Reading the interface of a minibinder against a TetR/AcrR regulator

The starting design is a 67-residue minibinder with four helices, modelled lying across helices and loops of its target, a TetR/AcrR family transcriptional regulator from Actinomycetes. Every structure and binding outcome here comes from prediction, not measurement.

Target: MAANPANQTLDESAEAEVSKGGRPRDPALDEVIIKATRRRLVLDGYSKMTLGDIAADAGVTRPTLYRRWPGKFELVVDALDYGFREQRNTYPNLNLDELPPLEAFTEAVRRLDPTYFNPDAMVLMGNFMGETIRTPGLMAILSEHAVEPRVNLLERTLANLQDRGAVKQGIDKSTIASMCFGSYFAAFLRADTDRAGLAEKVVQAIWPAIAVDPG

Starting design: LGVFKSAEELKRFVAAVYKDDAKDPDFDPEEAMDIIRRMSYEEQEAFVRAALRLFRRYGLLKERGLA

The predicted pose of the binder on its target:
Amino acid sequence: MAANPANQTLDESAEAEVSKGGRPRDPALDEVIIKATRRRLVLDGYSKMTLGDIAADAGVTRPTLYRRWPGKFELVVDALDYGFREQRNTYPNLNLDELPPLEAFTEAVRRLDPTYFNPDAMVLMGNFMGETIRTPGLMAILSEHAVEPRVNLLERTLANLQDRGAVKQGIDKSTIASMCFGSYFAAFLRADTDRAGLAEKVVQAIWPAIAVDPG
Amino acid sequence: LGVFKSAEELKRFVAAVYKDDAKDPDFDPEEAMDIIRRMSYEEQEAFVRAALRLFRRYGLLKERGLA
């Protein structure tokens, strides 16, 4: 059941290692365990969730978990990767590099939404933020596995739009992306129940400041 | 004990890897050790390598007692 010992796998991200082992992996079983883990991250948060509760929720034994996942820290890394991967699977089949500039920017802003696929994702991320002092490494894995993949898409989209002459040179792409990403958190914190169209409103506020020809 | 030079080394590894699980009243470090002992040498090697790579990547080796 151990992860793949290949040297190339050794140089890659931790989630690749969890997918390899001596005993054949059952992807359906991994998915059930990961979903139970994500539920516990929402309900209990990292510190209070236990492998025992996850095993019971998933209908597996504790030895099954121990054999596949060395502790809950590694399990959480895979649970974060799963969340973003599943969100990506719901995106429209669009090449952002070929869309009209405003449409490309708008779609990239839509994809920043942590709740694009999973309505509980905001609570999950909030529980990570609440654990920052107590549990070293949690914010780093949240950033790398859940936050940066979303933000990097918008930054790359902006860079492409600059290359196409549609977005001004000299903008701070990182700050723009952070403002767009942060808008979803602000909406959640303000208890805004109507988040439909939030991406469009953010685009309306930001696009005129960054577009070469805002129209 | 396969990859581990002694029962003591395995015990320290389990304590490091499952540090965050030790607060679970139902967590049994002897059960974890037994599961690892039953792995083939190659499985143990992969398990150890994966754990160390993860903790090294996030700067957790010292915090876990592995550096």
């Amino acid at each position: 059941m151990a992860a793949n010992p290949a040297n190339q796998t050794l140089d890659e991200s931790a989630e690749a290692e969890v997918s390899k082992g001596g005993r054949p992996r059952d992807p359906a079983l991994d998915e059930v365990i990961i979903k139970a883990t994500r539920r516990r991250l929402v309900l209990d948060g990292y510190s209070k969730m236990t492998l025992g509760d996850i095993a019971a929720d998933a209908g597996v034994t504790r030895p099954t978990l121990y054999r596949r996942w060395p502790g809950k820290f590694e399990l959480v890394v895979d649970a974060l990767d799963y969340g973003f991967r599943e969100q990506r699977n719901t995106y429209p089949n669009l090449n952002l590099d070929e869309l009209p500039p405003l449409e490309a920017f708008t779609e990239a802003v839509r994809r920043l939404d942590p709740t694009y696929f999973n309505p509980d994702a905001m609570v999950l991320m909030g529980n990570f933020m609440g654990e920052t002092i107590r549990t070293p490494g949690l914010m780093a894995i949240l950033s790398e596995h859940a936050v940066e993949p979303r933000v990097n898409l918008l930054e790359r989209t902006l860079a492409n739009l600059q290359d196409r002459g549609a977005v001004k040179q000299g903008i701070d792409k990182s700050t723009i992306a952070s403002m767009c990403f942060g808008s979803y958190f602000a909406a959640f914190l303000r208890a805004d129940t109507d988040r439909a169209g939030l991406a469009e409103k953010v685009v309306q506020a930001i696009w005129p400041a960054i577009a070469v020809d805002p129209g | 004990l396969g990859v581990f030079k002694s029962a003591e080394e395995l015990k320290r590894f389990v304590a490091a890897v499952y540090k965050d699980d030790a607060k679970d009243p139902d967590f049994d470090p002897e059960e974890a050790m037994d599961i690892i002992r039953r792995m083939s040498y190659e499985e143990q090697e992969a398990f150890v390598r994966a754990a160390l790579r993860l903790f090294r990547r996030y700067g957790l080796l010292k915090e876990r007692g592995l550096a």

Target residues are always labelled as such; all others belong to the binder. Y18, F27, E31, A32 and I35 gather around target Y66, while D24 pairs with target R62. Farther along, F47 rests on target P70, L54, F55 and L60 meet target F73, and Y58 reaches target E144 and H145. Each variant is compared with the baseline, the best design so far.

1. How does Y18->L affect this binder? Result: It probably matches the baseline. The tyrosine in helix 1 touches target Y66, P70 and G71, whereas leucine keeps only target Y66. That ring loses F27 and E31 but gains M39. A sizeable hydrophobic side chain seems sufficient here, but the baseline keeps Y18.

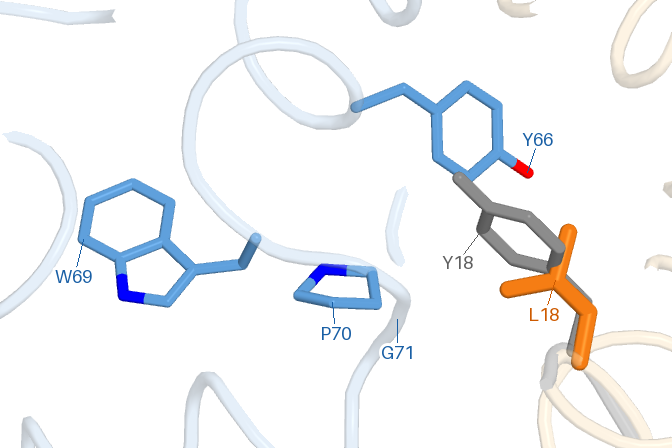
Y18->L, with the old side chain in gray, the new one in orange, and target Y66, W69, P70 and G71 in blue. These views use one predicted model apiece and draw its polar contacts as dashes; the discussion ignores those that don't recur across predictions.

2. Would dropping F27->L mean missing a better binder? Result: No, predicted binding declines sharply. The loop phenylalanine lies against target Y66, and with leucine no reliable pose emerges. Contact between the aromatic rings may help seat the loop.

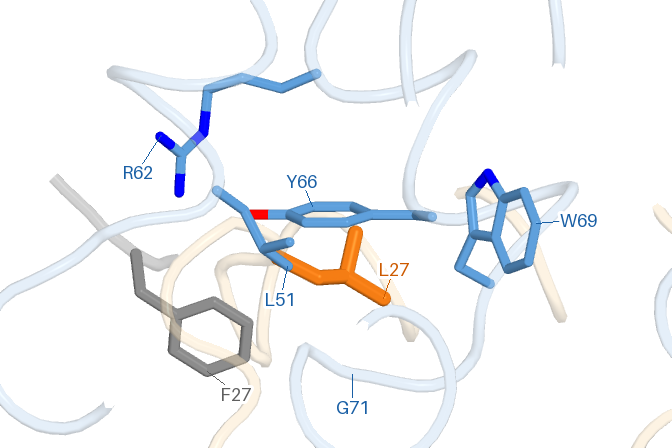
F27->L laid onto the earlier pose, near target L51, R62 and Y66.

3. Is the Y18->T variant expected to keep, gain or lose binding? Result: It is predicted to lose a great deal. Tyrosine spans target Y66, P70 and G71, but the threonine variant cannot be placed with confidence. Since leucine is tolerated, threonine may be too small, too polar or too poor a helix former.

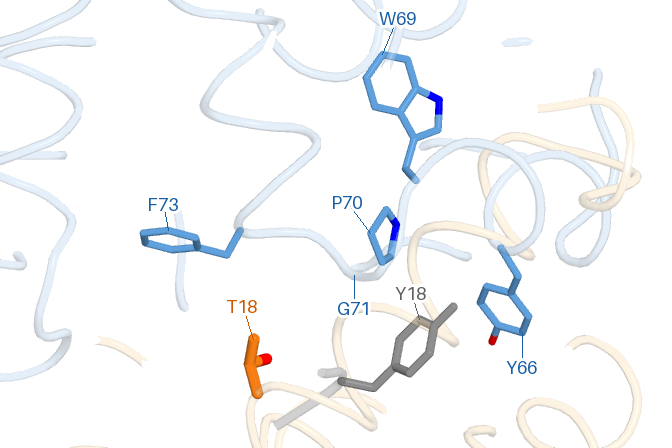
Y18->T laid onto the earlier pose, near target Y66, P70 and G71.

4. How does E43->D compare with the baseline? Result: It is expected to bind about equally well. Glutamate in helix 3 rests against target G22, while the shorter aspartate only grazes target R23. The charge is preserved and length appears to matter little, so E43 stays.

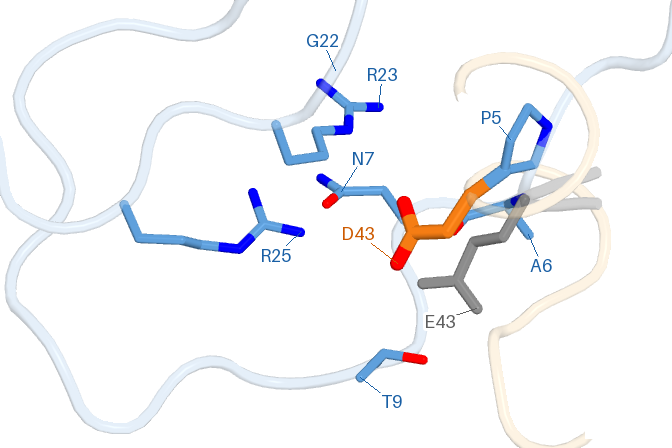
E43->D beside target G22, R23 and R25.

5. Would leaving out Y58->M pass over a better binder? Result: No, predicted binding falls. Tyrosine in helix 3 contacts target A140 and I141 and hydrogen-bonds to target E144 and H145. Methionine settles against target F73, G137 and I141 without those bonds, which suggests that the hydroxyl is useful at this partly polar patch.

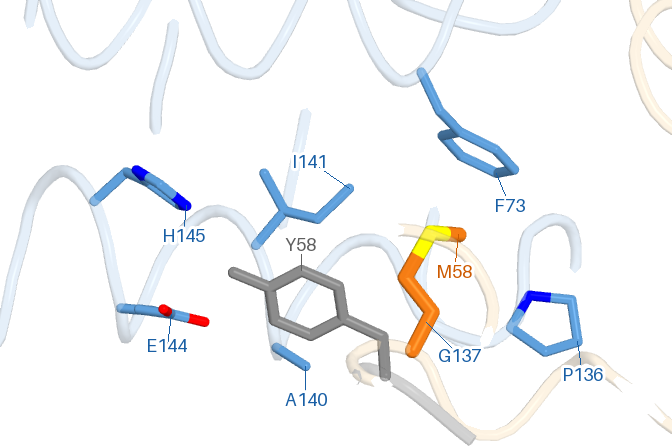
Y58->M among target F73, I141, E144 and H145.

6. Should R64->A keep, gain or lose binding? Result: It is expected to lose binding. Arginine in helix 4 only brushes target F73, and alanine makes no lasting contact. The D26 backbone bond to target R62 disappears, as does L60's contact with target G137, but the contacts do not clearly explain the decline.

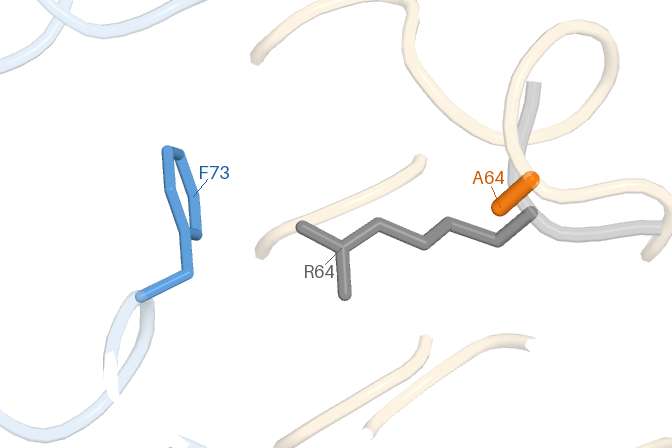
R64->A beside target F73.

7. What does D24->L do to this binder? Result: It probably underperforms the baseline by a wide margin. The loop aspartate touches target T50 and forms a salt bridge with target R62; the leucine variant has no dependable pose. Losing the charge pair is a plausible cause.

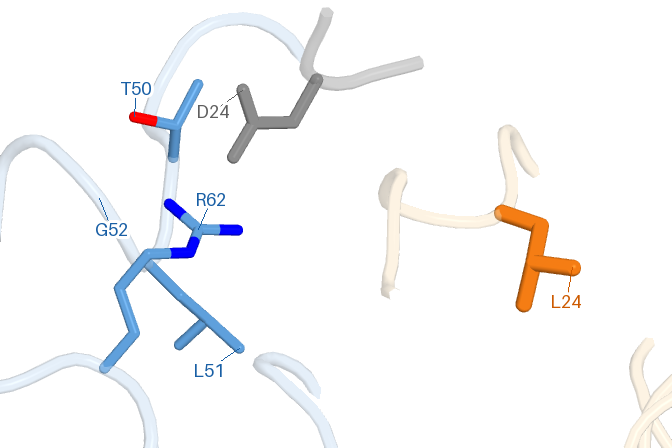
D24->L laid onto the earlier pose, near target T50 and R62.

8. Would discarding A32->E cost us a better binder? Result: No, it is predicted to bind less well. Both side chains in helix 2 touch target Y66, but with glutamate the pose shifts. E31 and I35 leave that ring, and D21 moves onto it from target L51. A long, charged side chain may disturb this close packing.

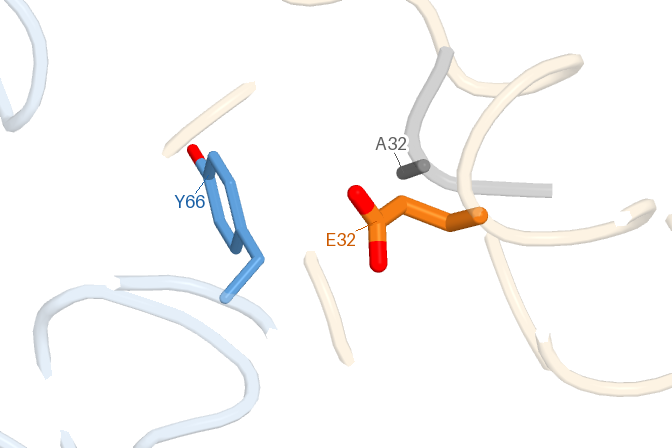
A32->E beside target Y66.

9. Is A50->T expected to keep, gain or lose binding? Result: It is predicted to gain, and it becomes the baseline. Alanine in helix 3 scarcely reaches target E74, whereas threonine sits against target P70 and E74, perhaps filling spare room. Elsewhere, K23 gains a hydrogen bond to the backbone of target S47, while D21 loses its bond to the backbone of target K72.

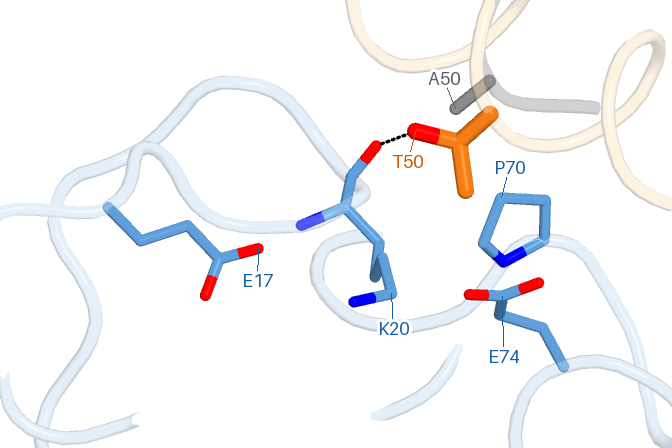
A50->T near target K20, P70 and E74.

10. How does D28->S fare against this baseline? Result: It probably matches it. The loop aspartate only skims target Y66, and serine has no persistent contact, so the position seems peripheral. Hydrogen bonds from Y18 and K23 to the target backbone lapse without evident cost. D28 stays.

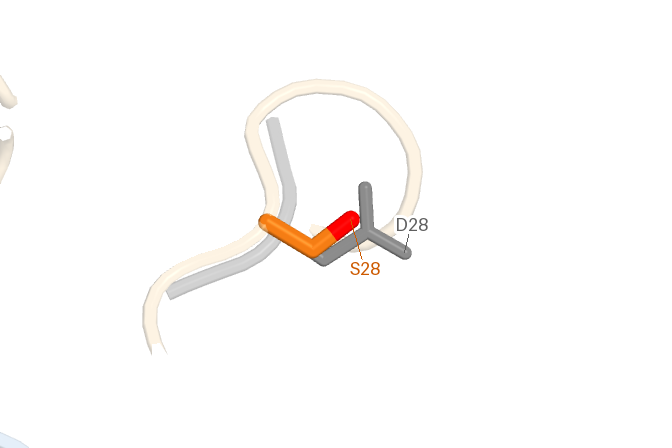
D28->S, with no target residue close enough to be drawn.

11. Would skipping E43->S mean overlooking a better binder? Result: No, modelled binding weakens. In this baseline, E43 forms a salt bridge with target R67; serine instead hydrogen-bonds to the backbone of target G22. Target R62 also switches its salt bridge from D24 to E31. Given the earlier tolerance of aspartate, negative charge seems helpful at position 43.

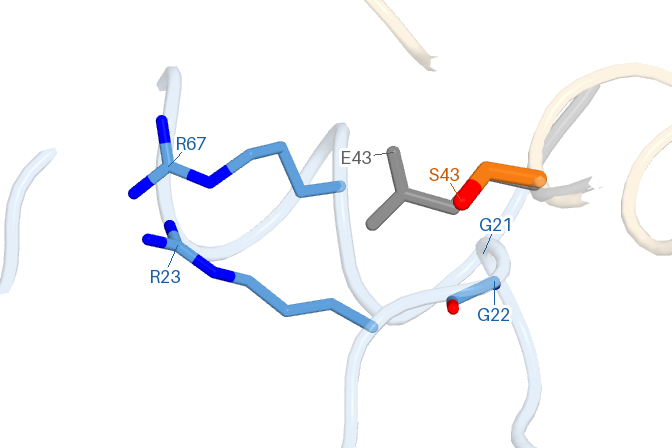
E43->S near target G22, R23 and R67.

12. Should the F47->Y variant keep, gain or lose binding? Result: It is expected to gain, and it joins A50->T in the baseline. Phenylalanine in helix 3 contacts target G21 and P70. Tyrosine keeps target P70, reaches target R67 and hydrogen-bonds to the backbone of target Y66, while Y18 moves its own bond from there to the backbone of target W69. The added hydroxyl plausibly anchors a ring that already fits.

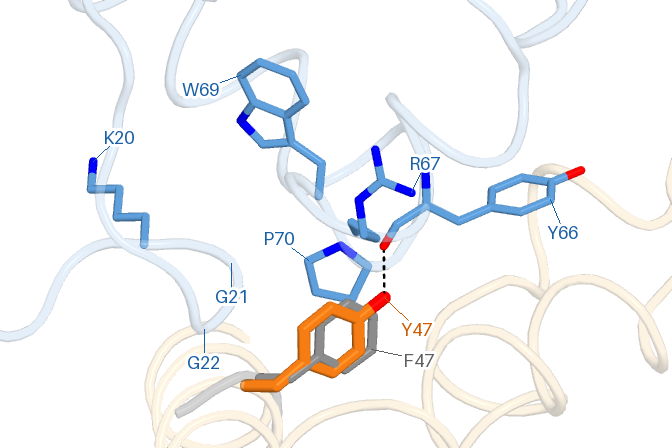
F47->Y among target G21, Y66, R67 and P70.

13. How does D20->N affect the design? Result: It probably underperforms the baseline. Asparagine in helix 1 preserves the packing and hydrogen bond with target Y46 but gives up aspartate's contacts with target K72. Neighbouring D21 also loses its bond to that lysine's backbone. Removing a negative charge beside a lysine may be responsible.

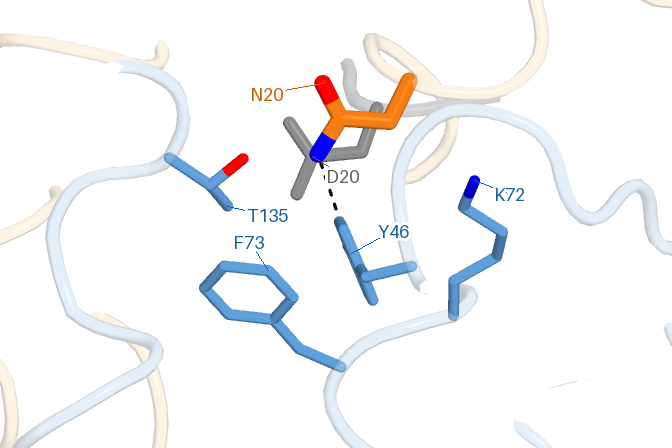
D20->N near target Y46 and K72.

14. Would dropping A32->V mean missing a better binder? Result: Yes, it is predicted to bind better, and it enters the baseline. Valine touches target Y66 as alanine does. Y18 regains its bond to that residue's backbone, and binder T50 meets target P70 and E74 again, although some contact with target K72 is lost. Compared with glutamate, compact nonpolar bulk seems a better fit against the ring.

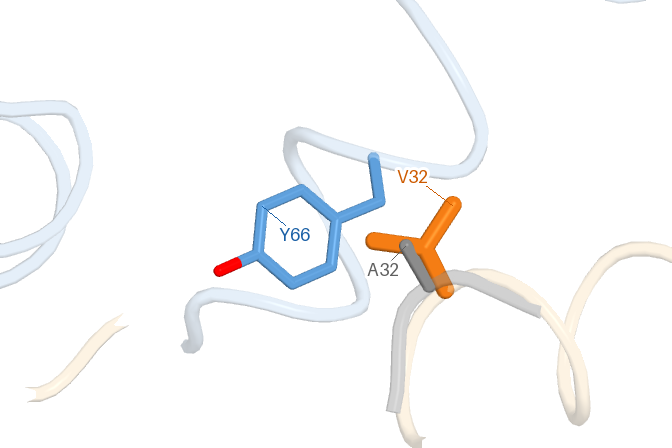
A32->V beside target Y66.

15. Is F27->I expected to keep, gain or lose binding? Result: It is predicted to lose heavily. Isoleucine retains phenylalanine's contact with target Y66 and adds target L51. However, D24 loses its salt bridge to target R62, and Y18 loses target P70 and its bond to the backbone of target Y66. As with leucine, hydrophobicity alone apparently cannot replace the flat ring.

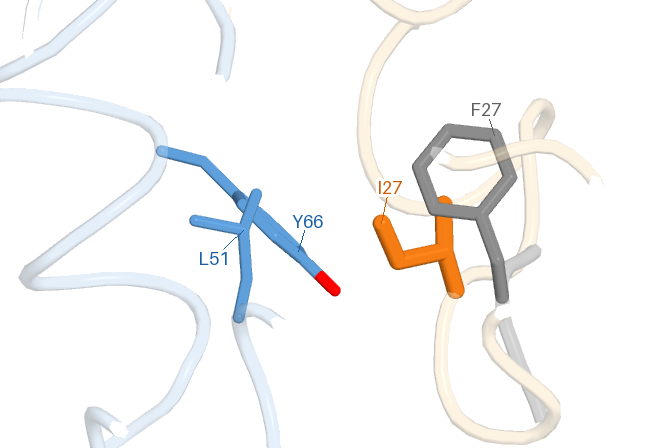
F27->I near target L51 and Y66, with the old binder laid onto the new pose.

16. How does Y47->L compare with the baseline? Result: It is predicted to bind less well. Leucine keeps target P70 but lacks tyrosine's contacts with target G21 and R67 and its bond to the backbone of target Y66. Y18 also loses its bonds to the target backbone. Both reach and a hydroxyl appear useful here, and Y47 stays.

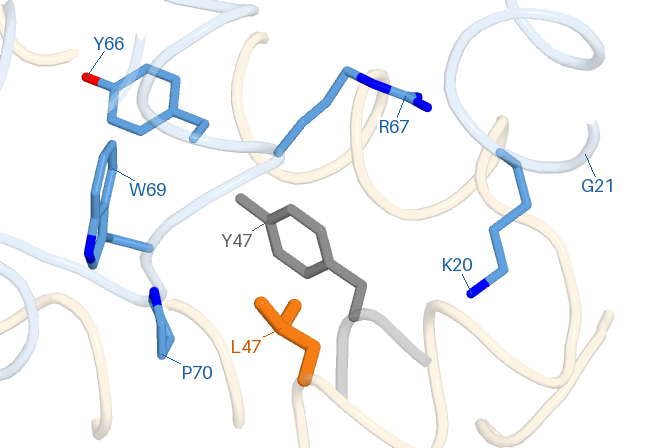
Y47->L among target G21, Y66, R67 and P70.

The best design carries A32->V, F47->Y and A50->T. It has a confidently modelled interface and is predicted to bind far better than the start.

Final design: LGVFKSAEELKRFVAAVYKDDAKDPDFDPEEVMDIIRRMSYEEQEAYVRTALRLFRRYGLLKERGLA

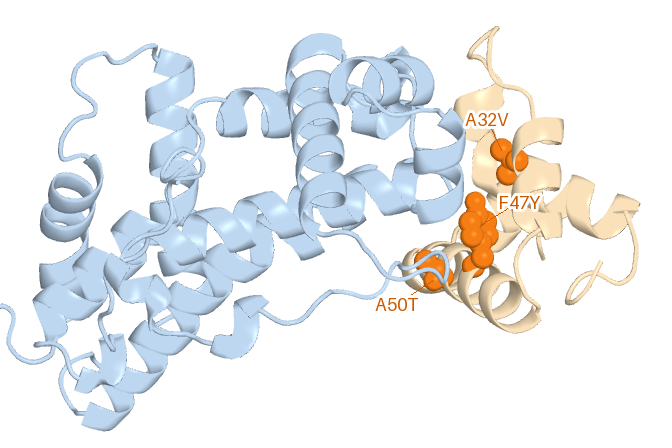
The final complex, with the target in pale blue, the binder in pale orange and the side chains that differ from the start as orange spheres.

The predictions favor a binder that surrounds target Y66 and P70, with phenylalanine at 27, compact nonpolar valine at 32, tyrosine at 47, threonine at 50 and a large hydrophobic side chain at 18. They also favor acidic residues at 20, 24 and 43, near target K72, R62 and R67 respectively, and tyrosine at 58 to bond with target E144 and H145. L54, F55 and L60 cover target F73, though their preferences are untested, and arginine outperforms alanine at 64 for unclear reasons. The changes to avoid are aliphatic replacements for the rings at 27, 47 and 58, threonine at 18, glutamate at 32, and loss of charge from the acids at 20, 24 and 43.